Minibinder mutations at the surface of a DUF4304 protein

The site on this DUF4304 domain-containing protein from Chloroflexota posed a mixed chemical problem. Its helices presented greasy side chains to be shielded from water, while the neighboring strands and loops combined aromatic rings with polar groups that need hydrogen bonds once covered.

Target sequence: MTSEVSPSWQLFIDQHPQCMKVLRQLSNLEWYQTGGWSSFIGPYHAGIYMQVAKGNWYNYGLDGIHFEFGLTQESLDAKTLSIDLHVCHKNLFDREKFNALTIDRLEEVANGWEAEGIRFSRTNLTDRMSLPVRFTKTGFGKQVSAALTQMSELAPIIDDGLNRL

Starting minibinder, 85 residues: MRSRKEKIDLVTDIIAEELKENPPEFIDAEDVEKPARYIGKRAALLFMEMMEQGHTIDKFLELMKLLLDEESLKKVKEKLKEVMK

Structure prediction before any mutation:
Amino acid sequence: MTSEVSPSWQLFIDQHPQCMKVLRQLSNLEWYQTGGWSSFIGPYHAGIYMQVAKGNWYNYGLDGIHFEFGLTQESLDAKTLSIDLHVCHKNLFDREKFNALTIDRLEEVANGWEAEGIRFSRTNLTDRMSLPVRFTKTGFGKQVSAALTQMSELAPIIDDGLNRL
Amino acid sequence: MRSRKEKIDLVTDIIAEELKENPPEFIDAEDVEKPARYIGKRAALLFMEMMEQGHTIDKFLELMKLLLDEESLKKVKEKLKEVMK
């Protein structure tokens, strides 16, 4: 066994300041300030995670509905990441019904975006959508927060789907 | 005499309690319980790995300075010594 620190923990130490820039940008945005949003930055498998969610998305356990991205060494080298919409297992609701209530509207909003490379699934109940983000070192906070702002356009559809269950 | 699992659970609790009491800036939530427990679990796994590799508690705590203030580090140090007896 090597005596070195876990690579994923080292990435958390090294990269959390970049993720903090994202959080500082979000904290100045009206949708984040007024919508009951929370977030956290933490270590994960091969890097660092940031999750962003509303309280009513059952995400007070990191397992509900949330937006998230990770930074790995690979993503840092490529200068790209994906912001994912996840609908995870620990939700106390019918994910198939939720998908049926929301999928067409989510796709319509995403199709109206001018971003290329959006991945969208009509059948994966957990990993619903990915928005790719290209970033620079100096622009990371603004670039990722702008992408999260775009993802926040999905929030009324998600809220309505939860209300109709 | 504690099992590896028991040590991980105890260390998770120790670190999560300090994180809940003094959350770092990168937990931006009204309810800090589950982020604190998530991070505490990851730190506990790191702790166990480091102890199994022969590192000291102090070396682990250097890495925890990102998460914990000096007062919390002191409290955690004493509790970790007890876990490892």

All structures and effects came from comparing computer predictions, and none was measured. Each trial mutated the reference, meaning the best binder so far.

In the starting model, binder loop residues F26 and D28 paired their backbones with those of target I41 and S39. The binder's second helix crossed target F40, P43 and Y44 and reached W9, and its third helix lay against target V5, W9, F12, I13 and H16.

Trial 1 combined I27Q, R42M and L67E, and was predicted to destabilize the complex greatly. In the reference, binder I27 had only grazed the target, R42 had rested on target P43 and Y44, and binder L67 had covered target W9 and F12. The variant could not be placed reliably. A carboxylate facing aromatic rings was a plausible cost, though its effect could not be separated from the others.

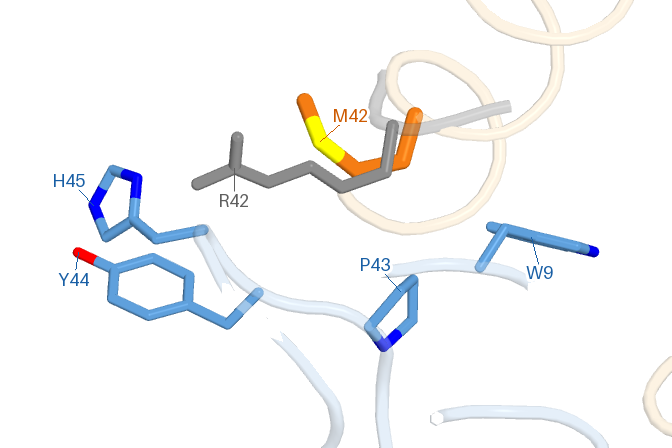
R42M near target P43 and Y44, with the old side chain in gray, the new one in orange and target residues in blue. The close-ups each come from a single predicted structure, whose polar contacts are dashed; some don't hold up in repeat predictions, and the text doesn't count them.

Trial 2, R42K alone, was predicted to be tolerated, with no real change, and the reference was kept. Lysine retained the contact with target P43 but lost that with Y44. Another long, positively charged side chain could apparently stand in for arginine.

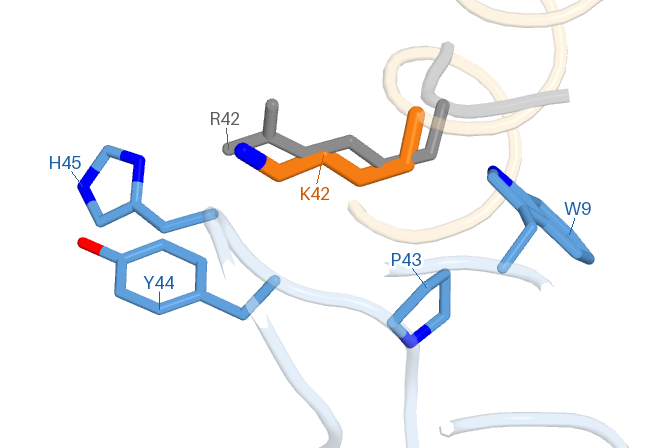
R42K beside target P43, Y44 and H45.

Trial 3 introduced D28E, A43P and H55R, which the calculation strongly disfavored. Besides pairing with the strand, binder D28 had touched target L23 and hydrogen-bonded to target Y32. Binder A43 had sat against target W9, and binder H55 had lacked a steady partner. No dependable complex emerged. Proline has no backbone amide hydrogen and may have disrupted the second helix, although this was not tested alone.

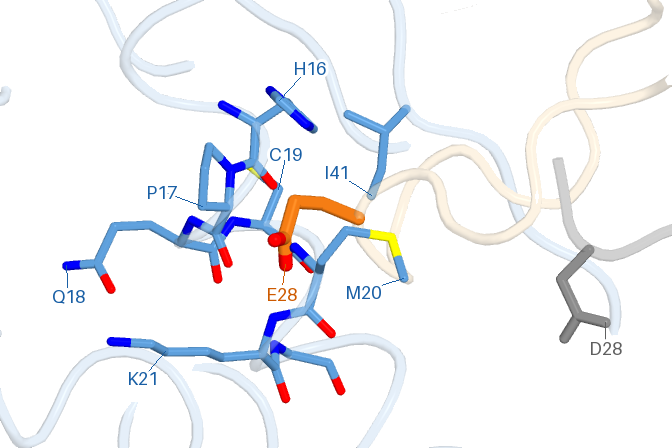
D28E, with the variant laid onto the earlier design's pose, shown with target H16, M20 and I41.

In trial 4, F26Y, D31E and A43L were predicted to be very damaging. Binder F26 had nestled against target F12 and I41, whereas D31, in the same binder loop, had made no lasting contact. The variant's position was uncertain. A buried hydroxyl at position 26 or crowding of target W9 by the new leucine could each have contributed.

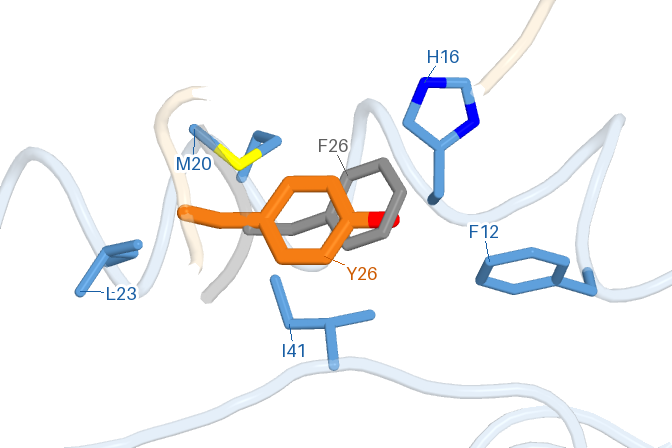
F26Y among target F12, M20, L23 and I41, with the variant superimposed on the earlier design's pose.

Trial 5 made the single mutation L63M in the third helix and was predicted to stabilize the complex. Leucine had touched target V5, while methionine lay against target W9 and I13 and hydrogen-bonded to W9 through its own backbone. Binder M50 and H55 took over contact with target V5, though binder F26 lost target F12. The flexible, unbranched methionine probably fitted this hydrophobic helix face better. The variant became the reference.

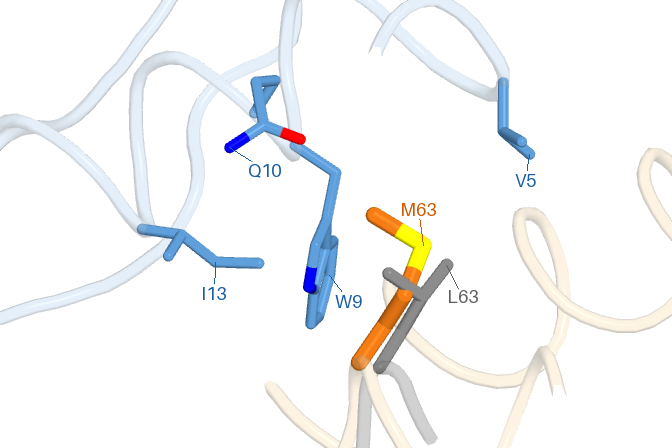
L63M with target V5, W9 and I13.

Trial 6, with E25I, P35L and L46V, was heavily disfavored by the calculation. The original binder residues had contacted target M20, F40 and W9, respectively, so the loop and both ends of the second helix's contact surface changed at once. With no trustworthy arrangement for the variant, the cause remained unresolved.

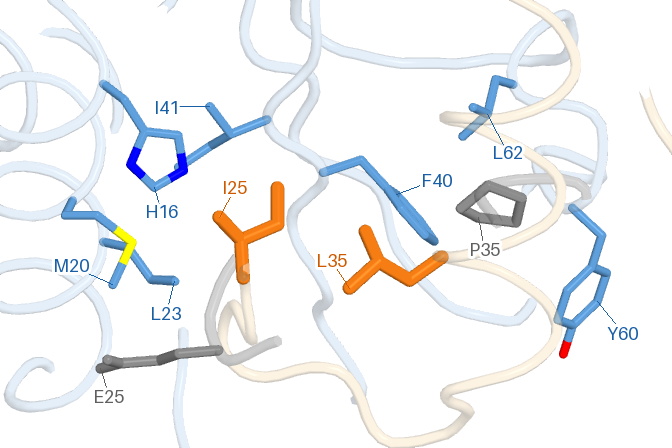
P35L and E25I with target M20, F40 and L62.

Trial 7 brought in D28H, A29Y and K34L, together predicted to be advantageous. In the binder loop, H28 preserved the hydrogen bonds to target Y32 and S39 and leaned on target L23 and Y32. Binder A29 had hardly reached the strand, but tyrosine spread over target S38, S39, F40 and L62 and hydrogen-bonded to Q51 and N59. In the second helix, L34 kept lysine's contacts with target Y60 and G61 and added L62. Rings with polar groups seemed suited to this partly polar surface, but no mutation could be credited individually. All three were carried forward.

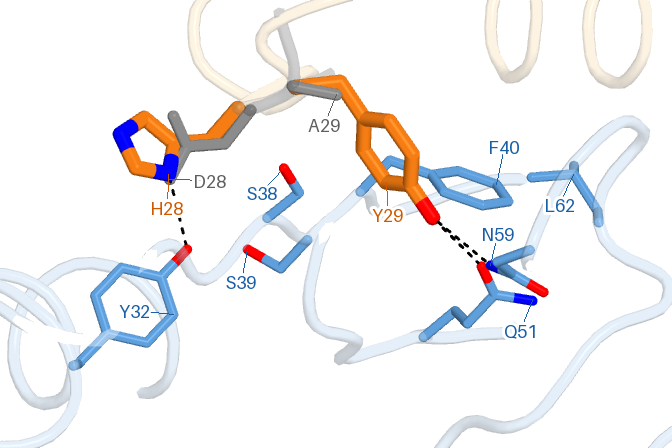
D28H and A29Y with target Y32, S39, F40, Q51 and N59.

In trial 8, Y29H, R42Y and K59W were predicted to destabilize the complex severely. Binder H29 touched only target S38, giving up tyrosine's broad coverage and hydrogen bonds. Binder Y42 added a hydrogen bond to the backbone of target H45, and W59 in the third helix reached target M1, T2 and E4, but binder M63 lost its hydrogen bond to target W9. The new contacts apparently did not repay the losses.

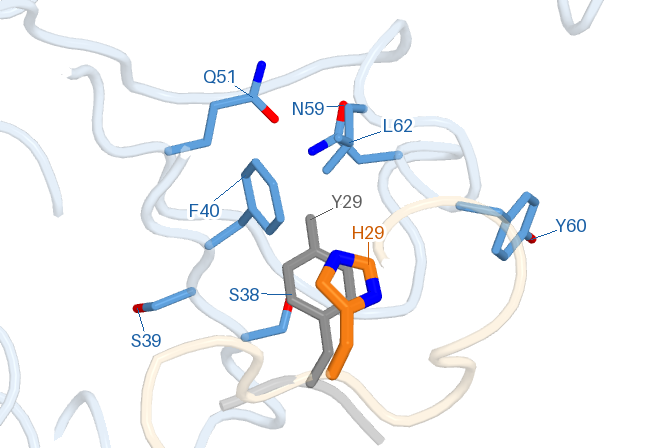
Y29H near target S38, F40, Q51 and N59.

Trial 9 tested E25K, R42I and L66I, a set predicted to be highly damaging. Binder E25 had formed a salt bridge with target R24, and binder L66 had covered target F12, I13 and H16. The model gave no reliable placement. Lysine may have repelled target R24, and the two beta-branched isoleucines may have fitted their helices poorly.

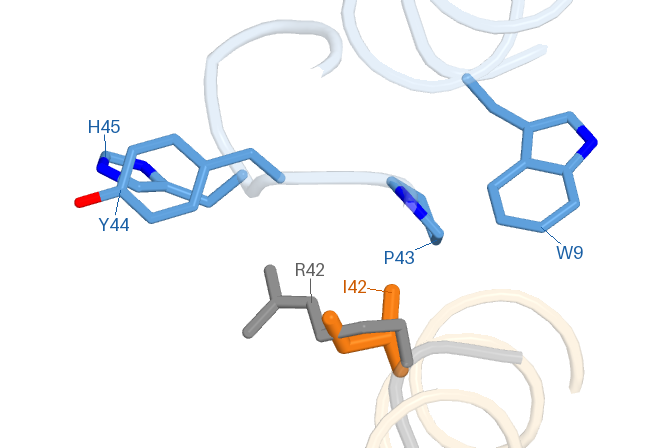
R42I alongside target P43, Y44 and H45.

Trial 10 combined K20I, L34V and M64V and was favored by the calculation, becoming the reference. Position 20, in the binder's first helix, had no steady target contact before or after. Binder V34 still met target Y60, G61 and L62, and binder V64 still met target W9, while binder Y38 lost target Y49. The contacts did not explain the gain.

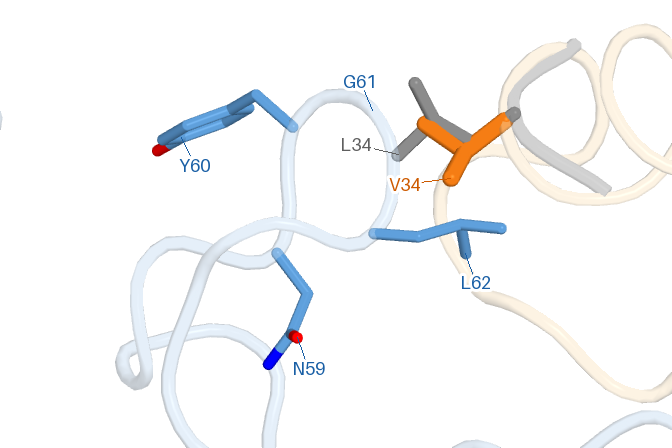
L34V beside target Y60, G61 and L62.

Trial 11, L46T alone in the second helix, was predicted to destabilize the complex sharply. Threonine still touched target W9 and even hydrogen-bonded to it. However, binder M50 and H55 lost target V5, and binder R42 lost target Y44. Leucine's nonpolar bulk probably seated this part of the binder in a way that a smaller, polar residue could not, despite the extra bond.

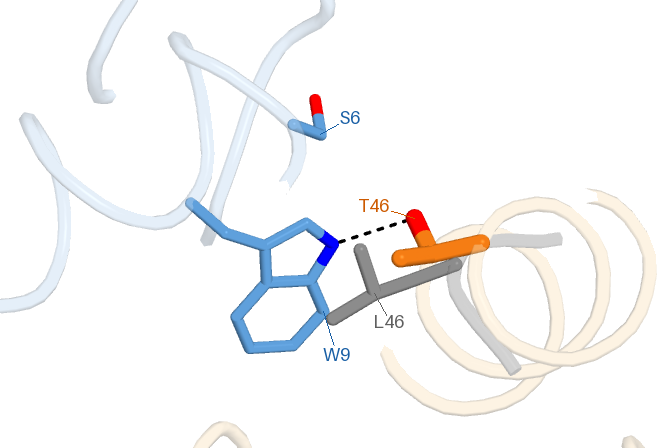
L46T with target S6 and W9.

In trial 12, E30N, P35I and R42F were disfavored by the calculation. Binder loop residue 30 lost its backbone hydrogen bond to target S38. Binder I35 extended from target F40 to G61 and L62, and binder F42 added target H45. Meanwhile binder H28, V34 and Y38 lost packing against target Y32, L62 and F40, respectively, suggesting that the new contacts came at their neighbors' expense.

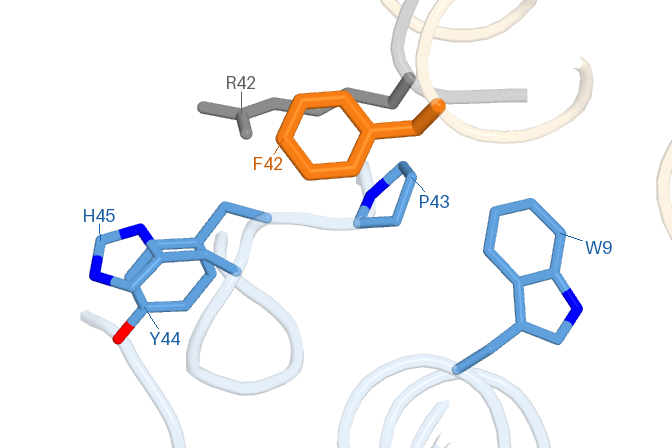
R42F next to target P43, Y44 and H45.

Trial 13 made Y38K, R42L and L66M, and was predicted to be severely damaging. In the second helix, Y38 had lain across target F40, P43 and L62 and hydrogen-bonded to the P43 backbone, whereas lysine kept only L62. Binder L42 lacked arginine's contact with target Y44, while binder M66 retained all of leucine's partners. Removal of the tyrosine was the likeliest explanation, though it was not isolated.

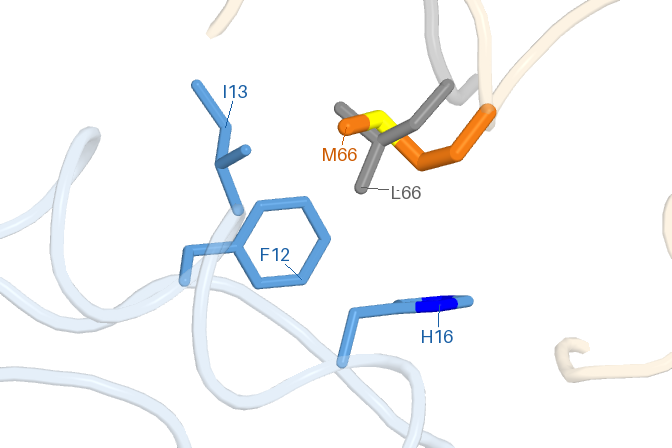
L66M with target F12, I13 and H16.

Trial 14, comprising H28L, Q53E and L67F, was strongly disfavored by the calculation. Binder L28 only brushed the strand, without the hydrogen bonds to target Y32 and S39, and binder E30 lost its bond to target S38. Binder E53 stayed at the fringe, and F67 kept leucine's contacts with target W9 and F12. This pattern suggested a loosened binder loop.

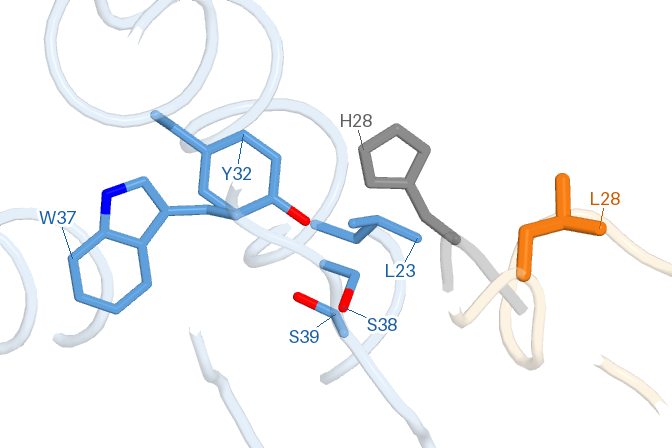
H28L near target L23, Y32, S38 and S39.

In trial 15, Y29P, Q53K and H55F were predicted to destabilize the complex. Proline kept only target S38, losing the contacts with S39 and F40 and the hydrogen bond to Q51, and binder E30 again lost its backbone bond. Binder positions 53 and 55 met target V5 much as before, so the loss probably arose around position 29.

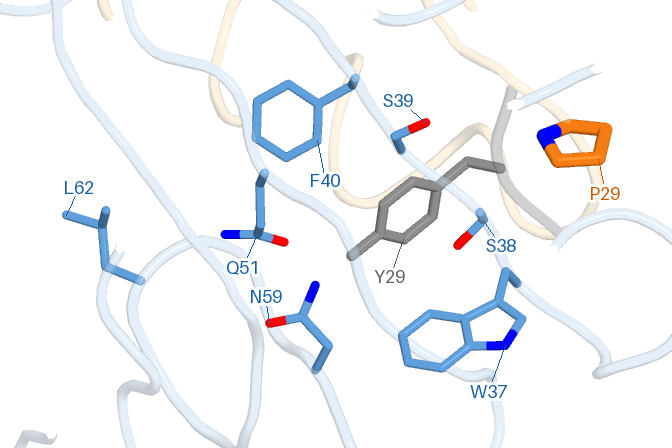
Y29P with target S38, S39, F40 and Q51.

Trial 16, V34S alone, was predicted to be tolerated but neutral, leaving the reference unchanged. Serine exchanged packing on target Y60 and G61 for a hydrogen bond to the G61 backbone and still touched L62. Binder Y29 switched its hydrogen bond from target Q51 to N59. At this target loop, a polar contact seemed able to offset lost packing.

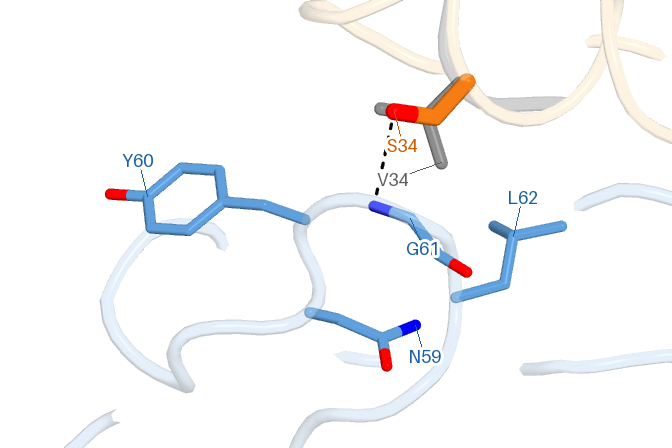
V34S beside target N59, Y60, G61 and L62.

Trial 17 combined V34L, P35L and A43N in the second helix and was predicted to be very damaging. Binder P35 had rested on target F40, and binder A43 had just skirted target W9. No credible complex was obtained. Because leucine at 34 had been present in an earlier reference, the other two mutations were the more likely causes.

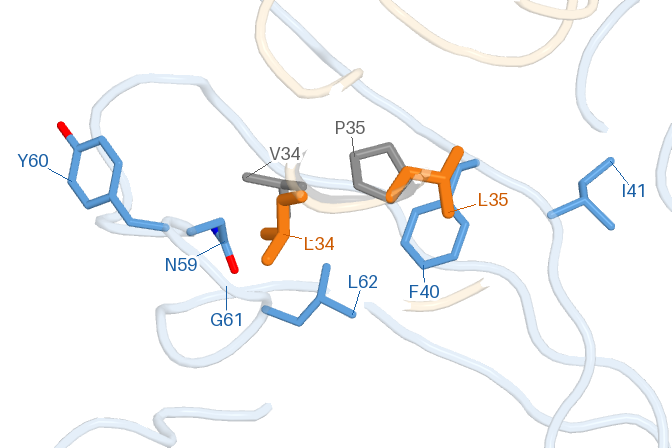
V34L and P35L near target F40, Y60, G61 and L62, with the variant laid onto the earlier design's pose.

The best design was that of trial 10, carrying K20I, D28H, A29Y, K34V, L63M and M64V. The calculation favored it over the start by a wide margin.

Final sequence: MRSRKEKIDLVTDIIAEELIENPPEFIHYEDVEVPARYIGKRAALLFMEMMEQGHTIDKFLEMVKLLLDEESLKKVKEKLKEVMK

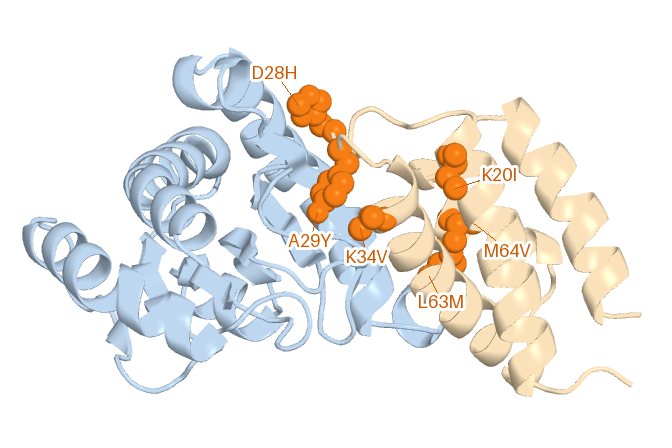
The whole final complex, with the target in pale blue, the binder in pale orange and side chains that differ from the start as orange spheres.

Overall, the predictions favored nonpolar cover for the target helix around W9, supplied by binder L46, M63, V64, L66 and L67. Single mutations supported leucine over threonine at 46 and methionine over leucine at 63. Along the target strand, they favored backbone pairing through binder F26 and H28, with rings capable of hydrogen bonding at H28, Y29 and Y38, although that evidence came from combined mutations. Binder E25 provided an acid opposite target R24, position 34 accepted valine or serine, and position 42 accepted arginine or lysine.

The clearest change to avoid, by these predictions, was a small polar residue at binder position 46. Combinations that removed binder Y29 or Y38, replaced P35 or A43, made position 42 uncharged or put a charge at 67 were also disfavored, with each mutation's share left uncertain.